# Nanobody variants against a Shewanella OmpA-like domain

The target was an OmpA-like domain-containing protein from Shewanella.

Target sequence: MRILAVILMLMSVKSWANCDSNNDLGGISFDKNSSYFGKAASQVLDAILDPTAPGYLRLEFAINSNEGDEQLRQYNLWLAQRRIDRVREYLGNKGFAAPVVSLIRTAATDTSRNLQLVWCEESDSAPKSLVADR

Starting nanobody, numbered sequentially like the target: QVQLVESGGGLVQAGGSLRLSCAASGSISGYLSMGWYRQAPGKQRELVAAITSRGRITYADSVKGRFTLSRDNAKNTVYLQMNSLKPEDTAVYYCNVLRRGQYWGQGTQVTVSS

Structure prediction before any mutation:
């Protein structure tokens, strides 16, 4: 008689999906047509390297939809991905151990060239108190 | 719901010292970092020094060897000891806490006269 071991993977349900942009830690700016970032940006990344609570880092980048210009849209997507990849590489080289997820979104009006950093705690509820500080 | 109270700024002659304090009240358990930024007139706000929850400290190159960041976890307080001050250190100094977002103090003026 063979005993079948059922491995039950407990996944933390929806704590990660409920991470609100209100948990914004600031961002990293890029120069036009560049995927490289300087010392000021690397110092921002250094400040988040050692989380003690379980969670993940979300990297967000918005690009213009560039309606009617497929080549420009593909270039902007490609550049956004390279910017994300350089940040992932920096974090990896510095020993950042939490999961990193990324999101590229299209928006008709967002041209800031900022990669937004969001820290999402596993036990988080969406904290409205951060909005009240403004 | 985090409040930051800064103290210790002021006017000092070049070569002098100041110690800044920032006390955080409210729930900051599990913070990513606490530290100091500064902004001089006409310039962008820049990192001065930050410490992560696990004790990793980062300094701006312009202050290494002159400034020392320390913390008292029991009091949720960070300190910036500023020695060998120069006129270019003149700025408003802001306490910063990264947790579920960014928290900023009101700022304290540091003025270094030559």
């Amino acid at each position: 008689m063979r005993i079948l071991a059922v491995i039950l993977m407990l996944m933390s349900v929806k704590s990660w999906a409920n991470c609100d942009s209100n948990n914004d830690l600031g961002g990293i700016s890029f120069d036009k047509n560049s995927s490289y970032f300087g010392k000021a940006a690397s110092q921002v990344l250094d400040a988040i390297l050692d989380p003690t609570a379980p969670g993940y880092l979300r990297l967000e980048f918005a690009i213009n939809s560039n309606e009617g210009d497929e080549q420009l849209r593909q270039y902007n997507l490609w550049l956004a991905q390279r910017r994300i990849d350089r940040v992932r590489e920096y974090l990896g080289n510095k020993g950042f151990a939490a999961p990193v997820v990324s999101l590229i979104r299209t928006a008709a009006t967002d041209t800031s060239r900022n990669l937004q950093l969001v820290w999402c705690e596993e036990s988080d509820s969406a904290p409205k108190s951060l909005v009240a500080d403004r | 719901q985090v409040q930051l109270v800064e103290s210790g700024g002021g006017l000092v002659q070049a070569g002098g010292s100041l110690r800044l304090s920032c006390a955080a009240s409210g729930s900051i358990s599990g913070y990513l970092s606490m530290g100091w930024y500064r902004q001089a007139p006409g310039k962008q706000r820049e990192l001065v020094a930050a410490i992560t929850s696990r004790g990793r400290i980062t300094y701006a190159d312009s202050v290494k060897g002159r400034f020392t960041l320390s913390r008292d976890n029991a009091k949720n307080t960070v300190y910036l000891q500023m020695n060998s001050l120069k006129p270019e250190d003149t700025a408003v100094y802001y306490c910063n806490v990264l947790r579920r977002g960014q928290y900023w103090g009101q700022g304290t003026q540091v003025t270094v006269s030559s």

All structures and binding effects here, however plausible, were computed rather than measured.

## S33->N

In the starting nanobody, the initial working design, CDR1 residue S33 rested against target A47. The replacement was predicted to be severely damaging. No reliable complex emerged, perhaps because asparagine's amide, held close to the backbone, fitted poorly there.

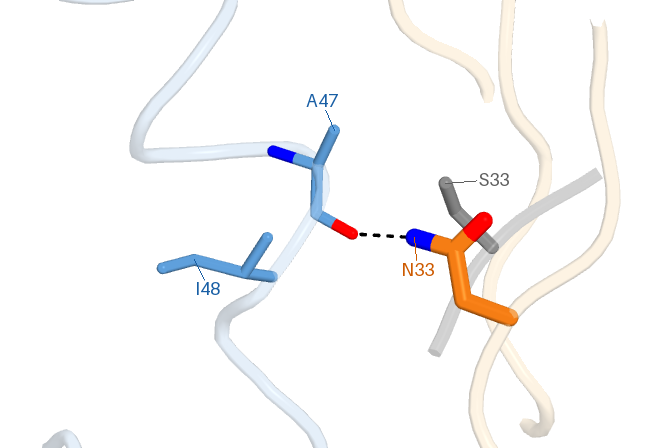
S33->N near target A47 and I48, with the old side chain gray, the new one orange and target residues blue. Here and below, any dashes link polar atoms that lie close in one sampled model; the text goes by what most predictions agree on, which may be fewer bonds.

## R100->M

R100 in CDR3 formed salt bridges with target E121 and D124. Methionine proved very damaging in the prediction, leaving no dependable binding mode. It offered length without charge, so the lost attraction to this acidic patch was the likely cause.

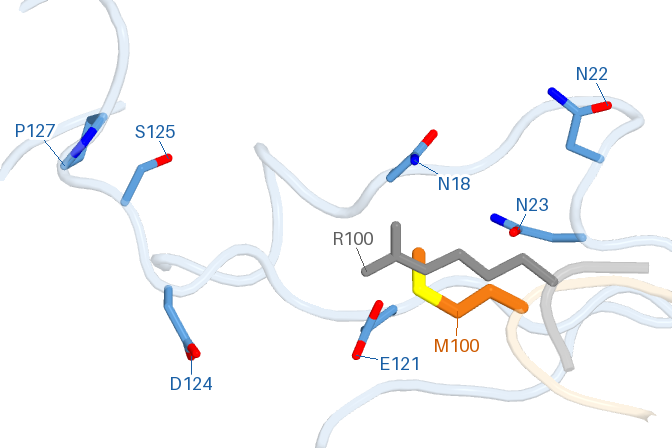
R100->M with target residues including E121 and D124.

## S33->T/T52->S/R100->M

Besides the contacts of S33 and R100, this variant involved CDR2's T52, which touched target A47 and hydrogen-bonded to target D50. The combination was predicted to be highly damaging. Its placement was uncertain, and since R100->M alone had done as much harm, little could be learned about the other replacements.

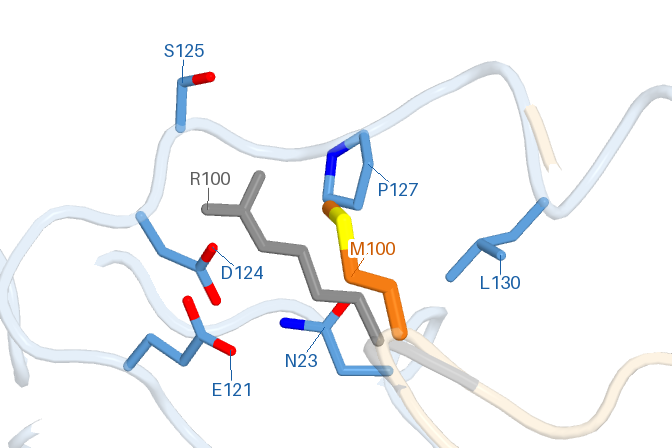
R100->M overlaid on the earlier pose, near target E121 and D124.

## R56->E

CDR2's R56 lay against target L49 and made a salt bridge with target D50. Reversing its charge was predicted to do heavy damage. The nanobody found no convincing pose, plausibly because an attractive pair had become two repelling carboxylates.

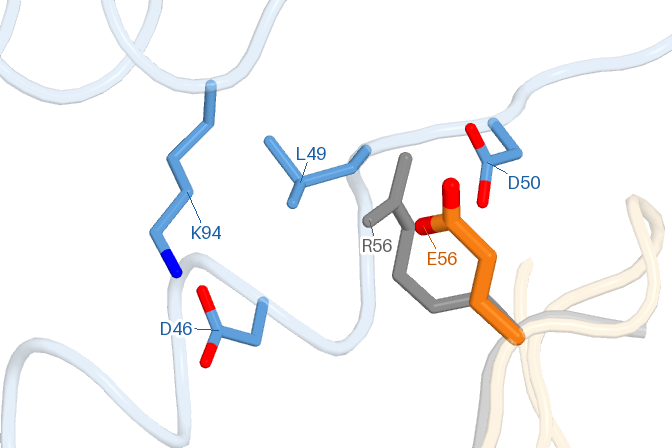
R56->E overlaid on the earlier pose, beside target L49 and D50.

## R56->G/G101->F

R56 supplied the bridge to target D50, while G101 in CDR3 only grazed target N22 through L25. The predicted effect was again strongly damaging, with no trustworthy complex. Losing the arginine could have sufficed, though crowding by phenylalanine was also possible.

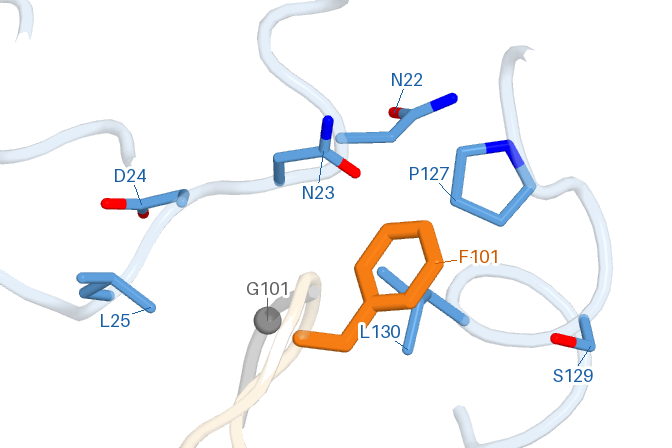
G101->F overlaid on the earlier pose, near target N22 through L25.

## L32->F

L32 in CDR1 sat against a hydrophobic cluster of target L25, P51 and W119. Phenylalanine was predicted to be advantageous, and this variant became the working design.

F32 kept those partners and also reached target I48, suggesting that the ring filled the site more completely. Binder S33 and S53 gained hydrogen bonds to the backbone of target A47 and D50, respectively. Binder R100 lost its bridge to target D124, which thus appeared dispensable.

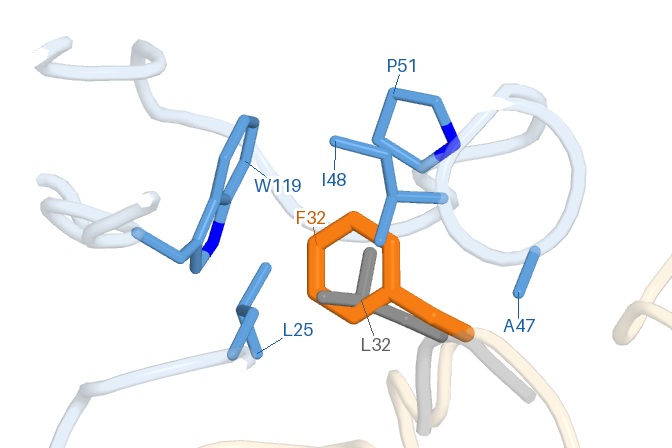
L32->F among target L25, A47, I48, P51 and W119.

## R54->S/Q102->N

In the working design, CDR2's R54 touched target D50, and CDR3's Q102 touched target L25. Shortening both was predicted to be damaging, so neither replacement was kept.

S54 hydrogen-bonded to target D50, but N102 made no lasting contact. Binder G101 gained a backbone hydrogen bond with target D24, while binder S33 lost its bond to target A47 and framework D61 left target K39. The losses may have outweighed the gains, but neither replacement could be singled out.

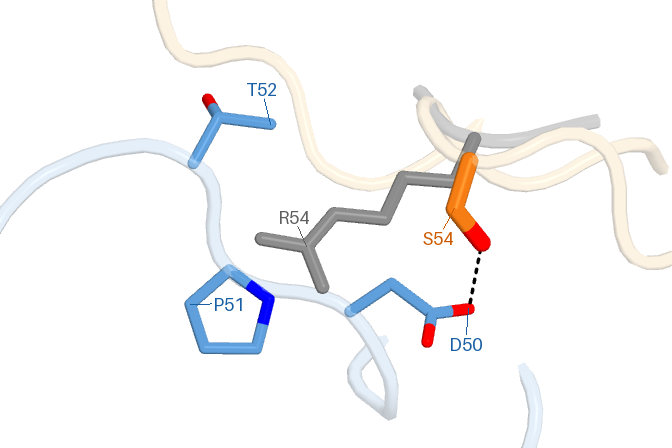
R54->S beside target D50, P51 and T52.

## S33->Y/G101->K

Binder S33 was hydrogen-bonded to the backbone of target A47, and binder G101 skimmed target N22 through L25. Severe damage was predicted for this pair. No credible pose remained; either large side chain might have crowded a close approach to the target.

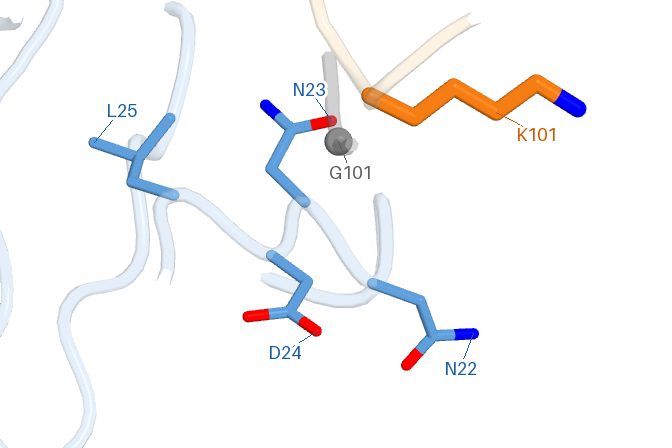
G101->K near target N22, N23, D24 and L25.

## G30->N/S33->Q

CDR1's G30 had only a glancing contact with target T52 and A53, while binder S33 held target A47. Together the replacements were predicted to be advantageous, and both entered the working design.

N30 hydrogen-bonded to target T52 and lay against target A53, a new foothold that may have explained the gain. Q33 still touched target A47, without serine's hydrogen bond. Its longer, more flexible side chain perhaps placed the amide where asparagine could not, though it was never tested alone. Binder T52, D61 and Q102 lost contact with target A47, K39 and L25, respectively.

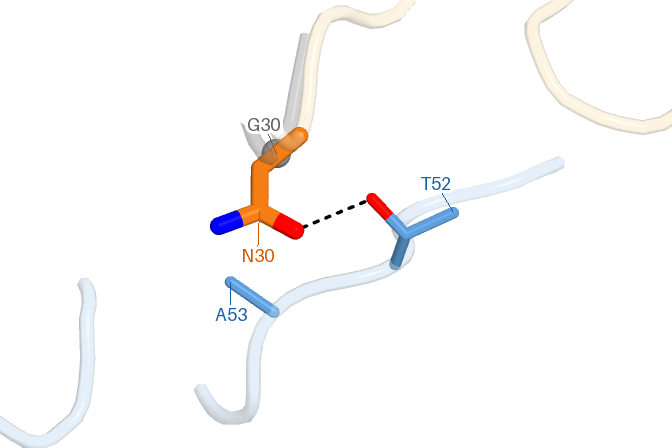
G30->N next to target T52 and A53.

## F32->W/T58->I/L98->G

Binder F32 occupied the hydrophobic cluster, CDR2's T58 brushed target D46, and CDR3's L98 leaned on target L25. This variant was predicted to be very damaging and could not be placed with confidence. Tryptophan may have overfilled the site, or glycine left a gap beside it, but the effects could not be separated.

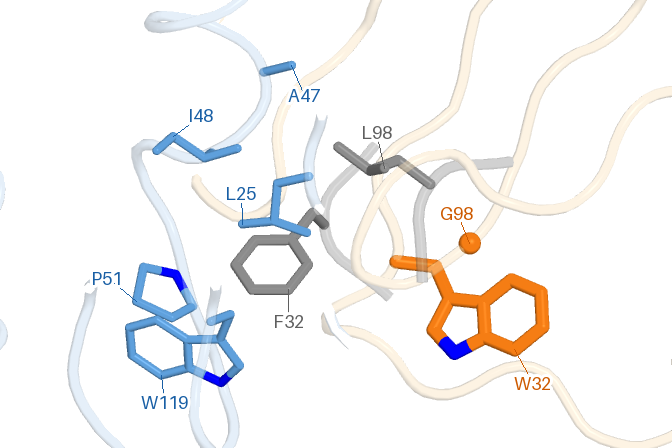
F32->W and L98->G overlaid on the earlier pose, with target L25, I48, P51 and W119.

## Y31->F

Y31 in CDR1 made only marginal contact with target T52. Removing its hydroxyl was predicted to be tolerated, with essentially no change, and the working design kept tyrosine. F31 had no persistent target contact, suggesting that the hydroxyl had contributed little.

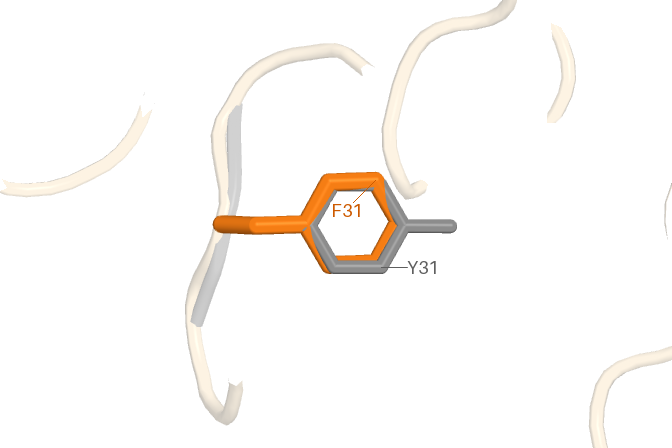
Y31->F, with no target residue close enough to be drawn.

## T52->E/L98->Y

Binder T52 hydrogen-bonded to target D50, and binder L98 contacted target L25. The prediction was strongly damaging, with no settled binding mode. Glutamate would have put negative charge beside an aspartate, while tyrosine may have been too bulky; either could have been responsible.

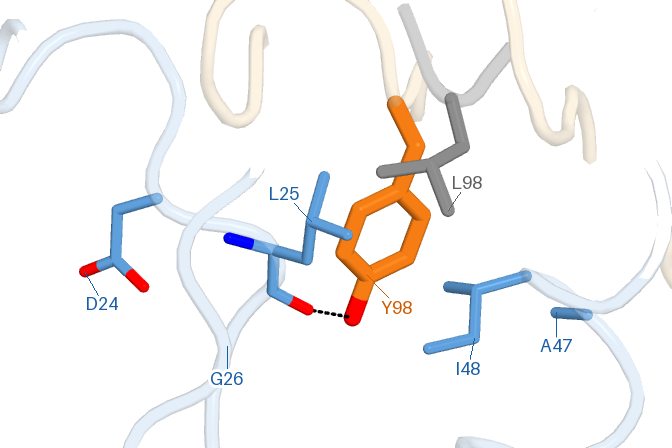
L98->Y near target D24, L25, G26, A47 and I48.

## R56->P

Binder R56 still touched target L49 and paired with target D50. Proline was predicted to be severely damaging and gave no reliable complex. It may have strained the backbone, but the loss of arginine's charge and reach, shared with glutamate and glycine, was the simpler explanation.

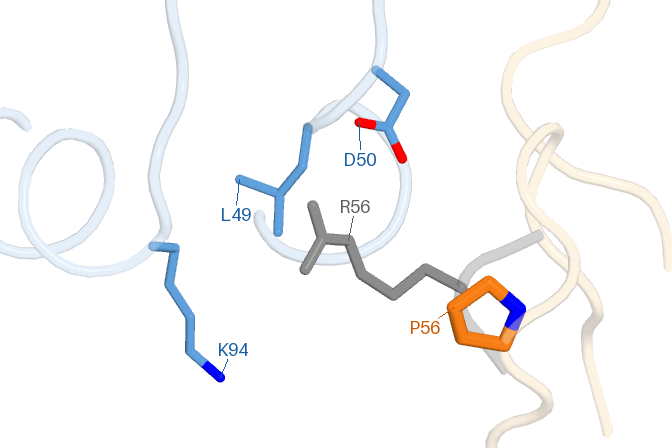
R56->P near target L49, D50 and K94.

## S29->Q/S53->G/R54->L

CDR1's S29 had no stable target contact. In CDR2, S53 hydrogen-bonded to the backbone of target D50, and R54 rested on that residue. The three replacements were predicted to be advantageous and were carried into the working design.

Q29 also stayed clear of the target, and G53 gave up the hydrogen bond, only brushing target T52. L54 covered both target D50 and T52, while binder R99 regained its original salt bridge with target E121. Glycine may have let the loop settle around leucine, but the credit belonged to the set.

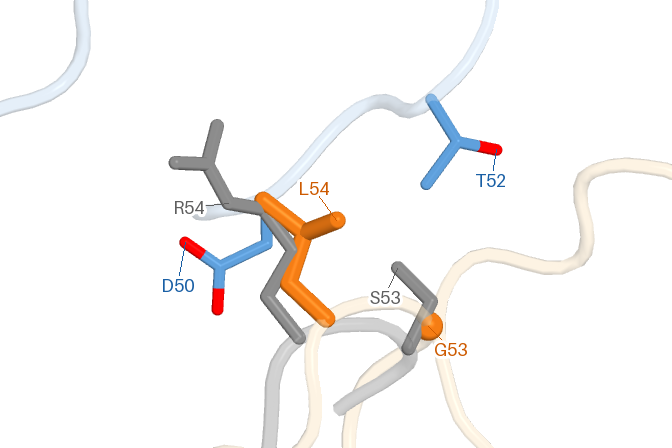
R54->L and S53->G beside target D50 and T52.

## N30->Y/Q33->Y/L54->R

Binder N30 hydrogen-bonded to target T52, Q33 touched target A47, and L54 lay across target D50 and T52. Replacing all three was predicted to be highly damaging, and no dependable pose was found. Earlier working designs had carried R54, so the tyrosines were likelier culprits, particularly Y33, which had appeared in another damaging variant.

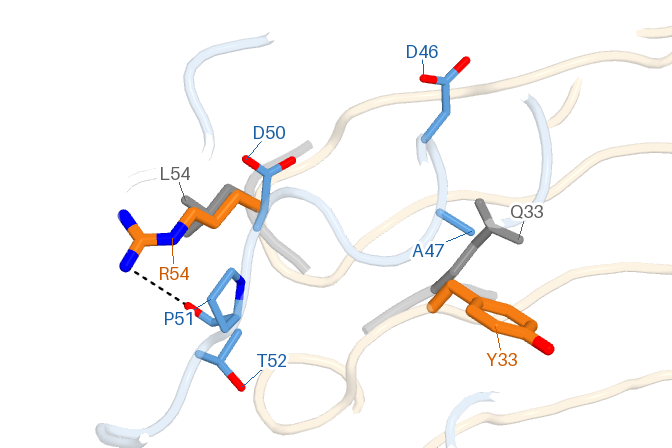
L54->R and Q33->Y near target D46, A47, D50, P51 and T52.

## The best design and what the target favored

The best design carried S29->Q/G30->N/L32->F/S33->Q/S53->G/R54->L. It was predicted to be far better than the start, with a confidently modelled interface.

Final nanobody: QVQLVESGGGLVQAGGSLRLSCAASGSIQNYFQMGWYRQAPGKQRELVAAITGLGRITYADSVKGRFTLSRDNAKNTVYLQMNSLKPEDTAVYYCNVLRRGQYWGQGTQVTVSS

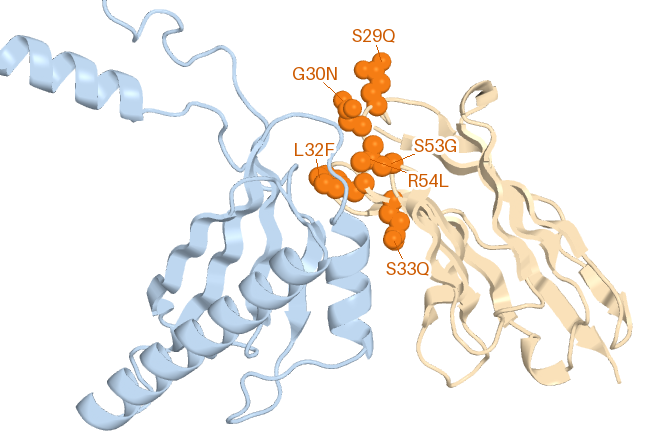
The final complex, with the target pale blue, the binder pale orange and side chains that differ from the start as orange spheres.

The predictions favored a hydrophobic core of binder F32 against target L25, I48, P51 and W119, supported by binder L98 on target L25. Phenylalanine at 32 was the only gain traced to a single replacement.

Around that core, they favored positive charge facing target acids: binder R56 at D50, and R99 and R100 at E121. Hydrogen bonds joined binder T52 to target D50, binder N30 to target T52, and the backbones of binder G101 and target D24. Binder Q33 against target A47, and L54 across target D50 and T52, suited the site within their combinations, while framework L47 touched target Q43.

The clearest things to avoid, according to the predictions, were replacing binder R56 or R100 and putting asparagine at 33. Tyrosine at 30, 33 or 98, glycine at 98, tryptophan at 32, glutamate at 52 and large side chains at 101 were also suspect, though each was tested only alongside other replacements.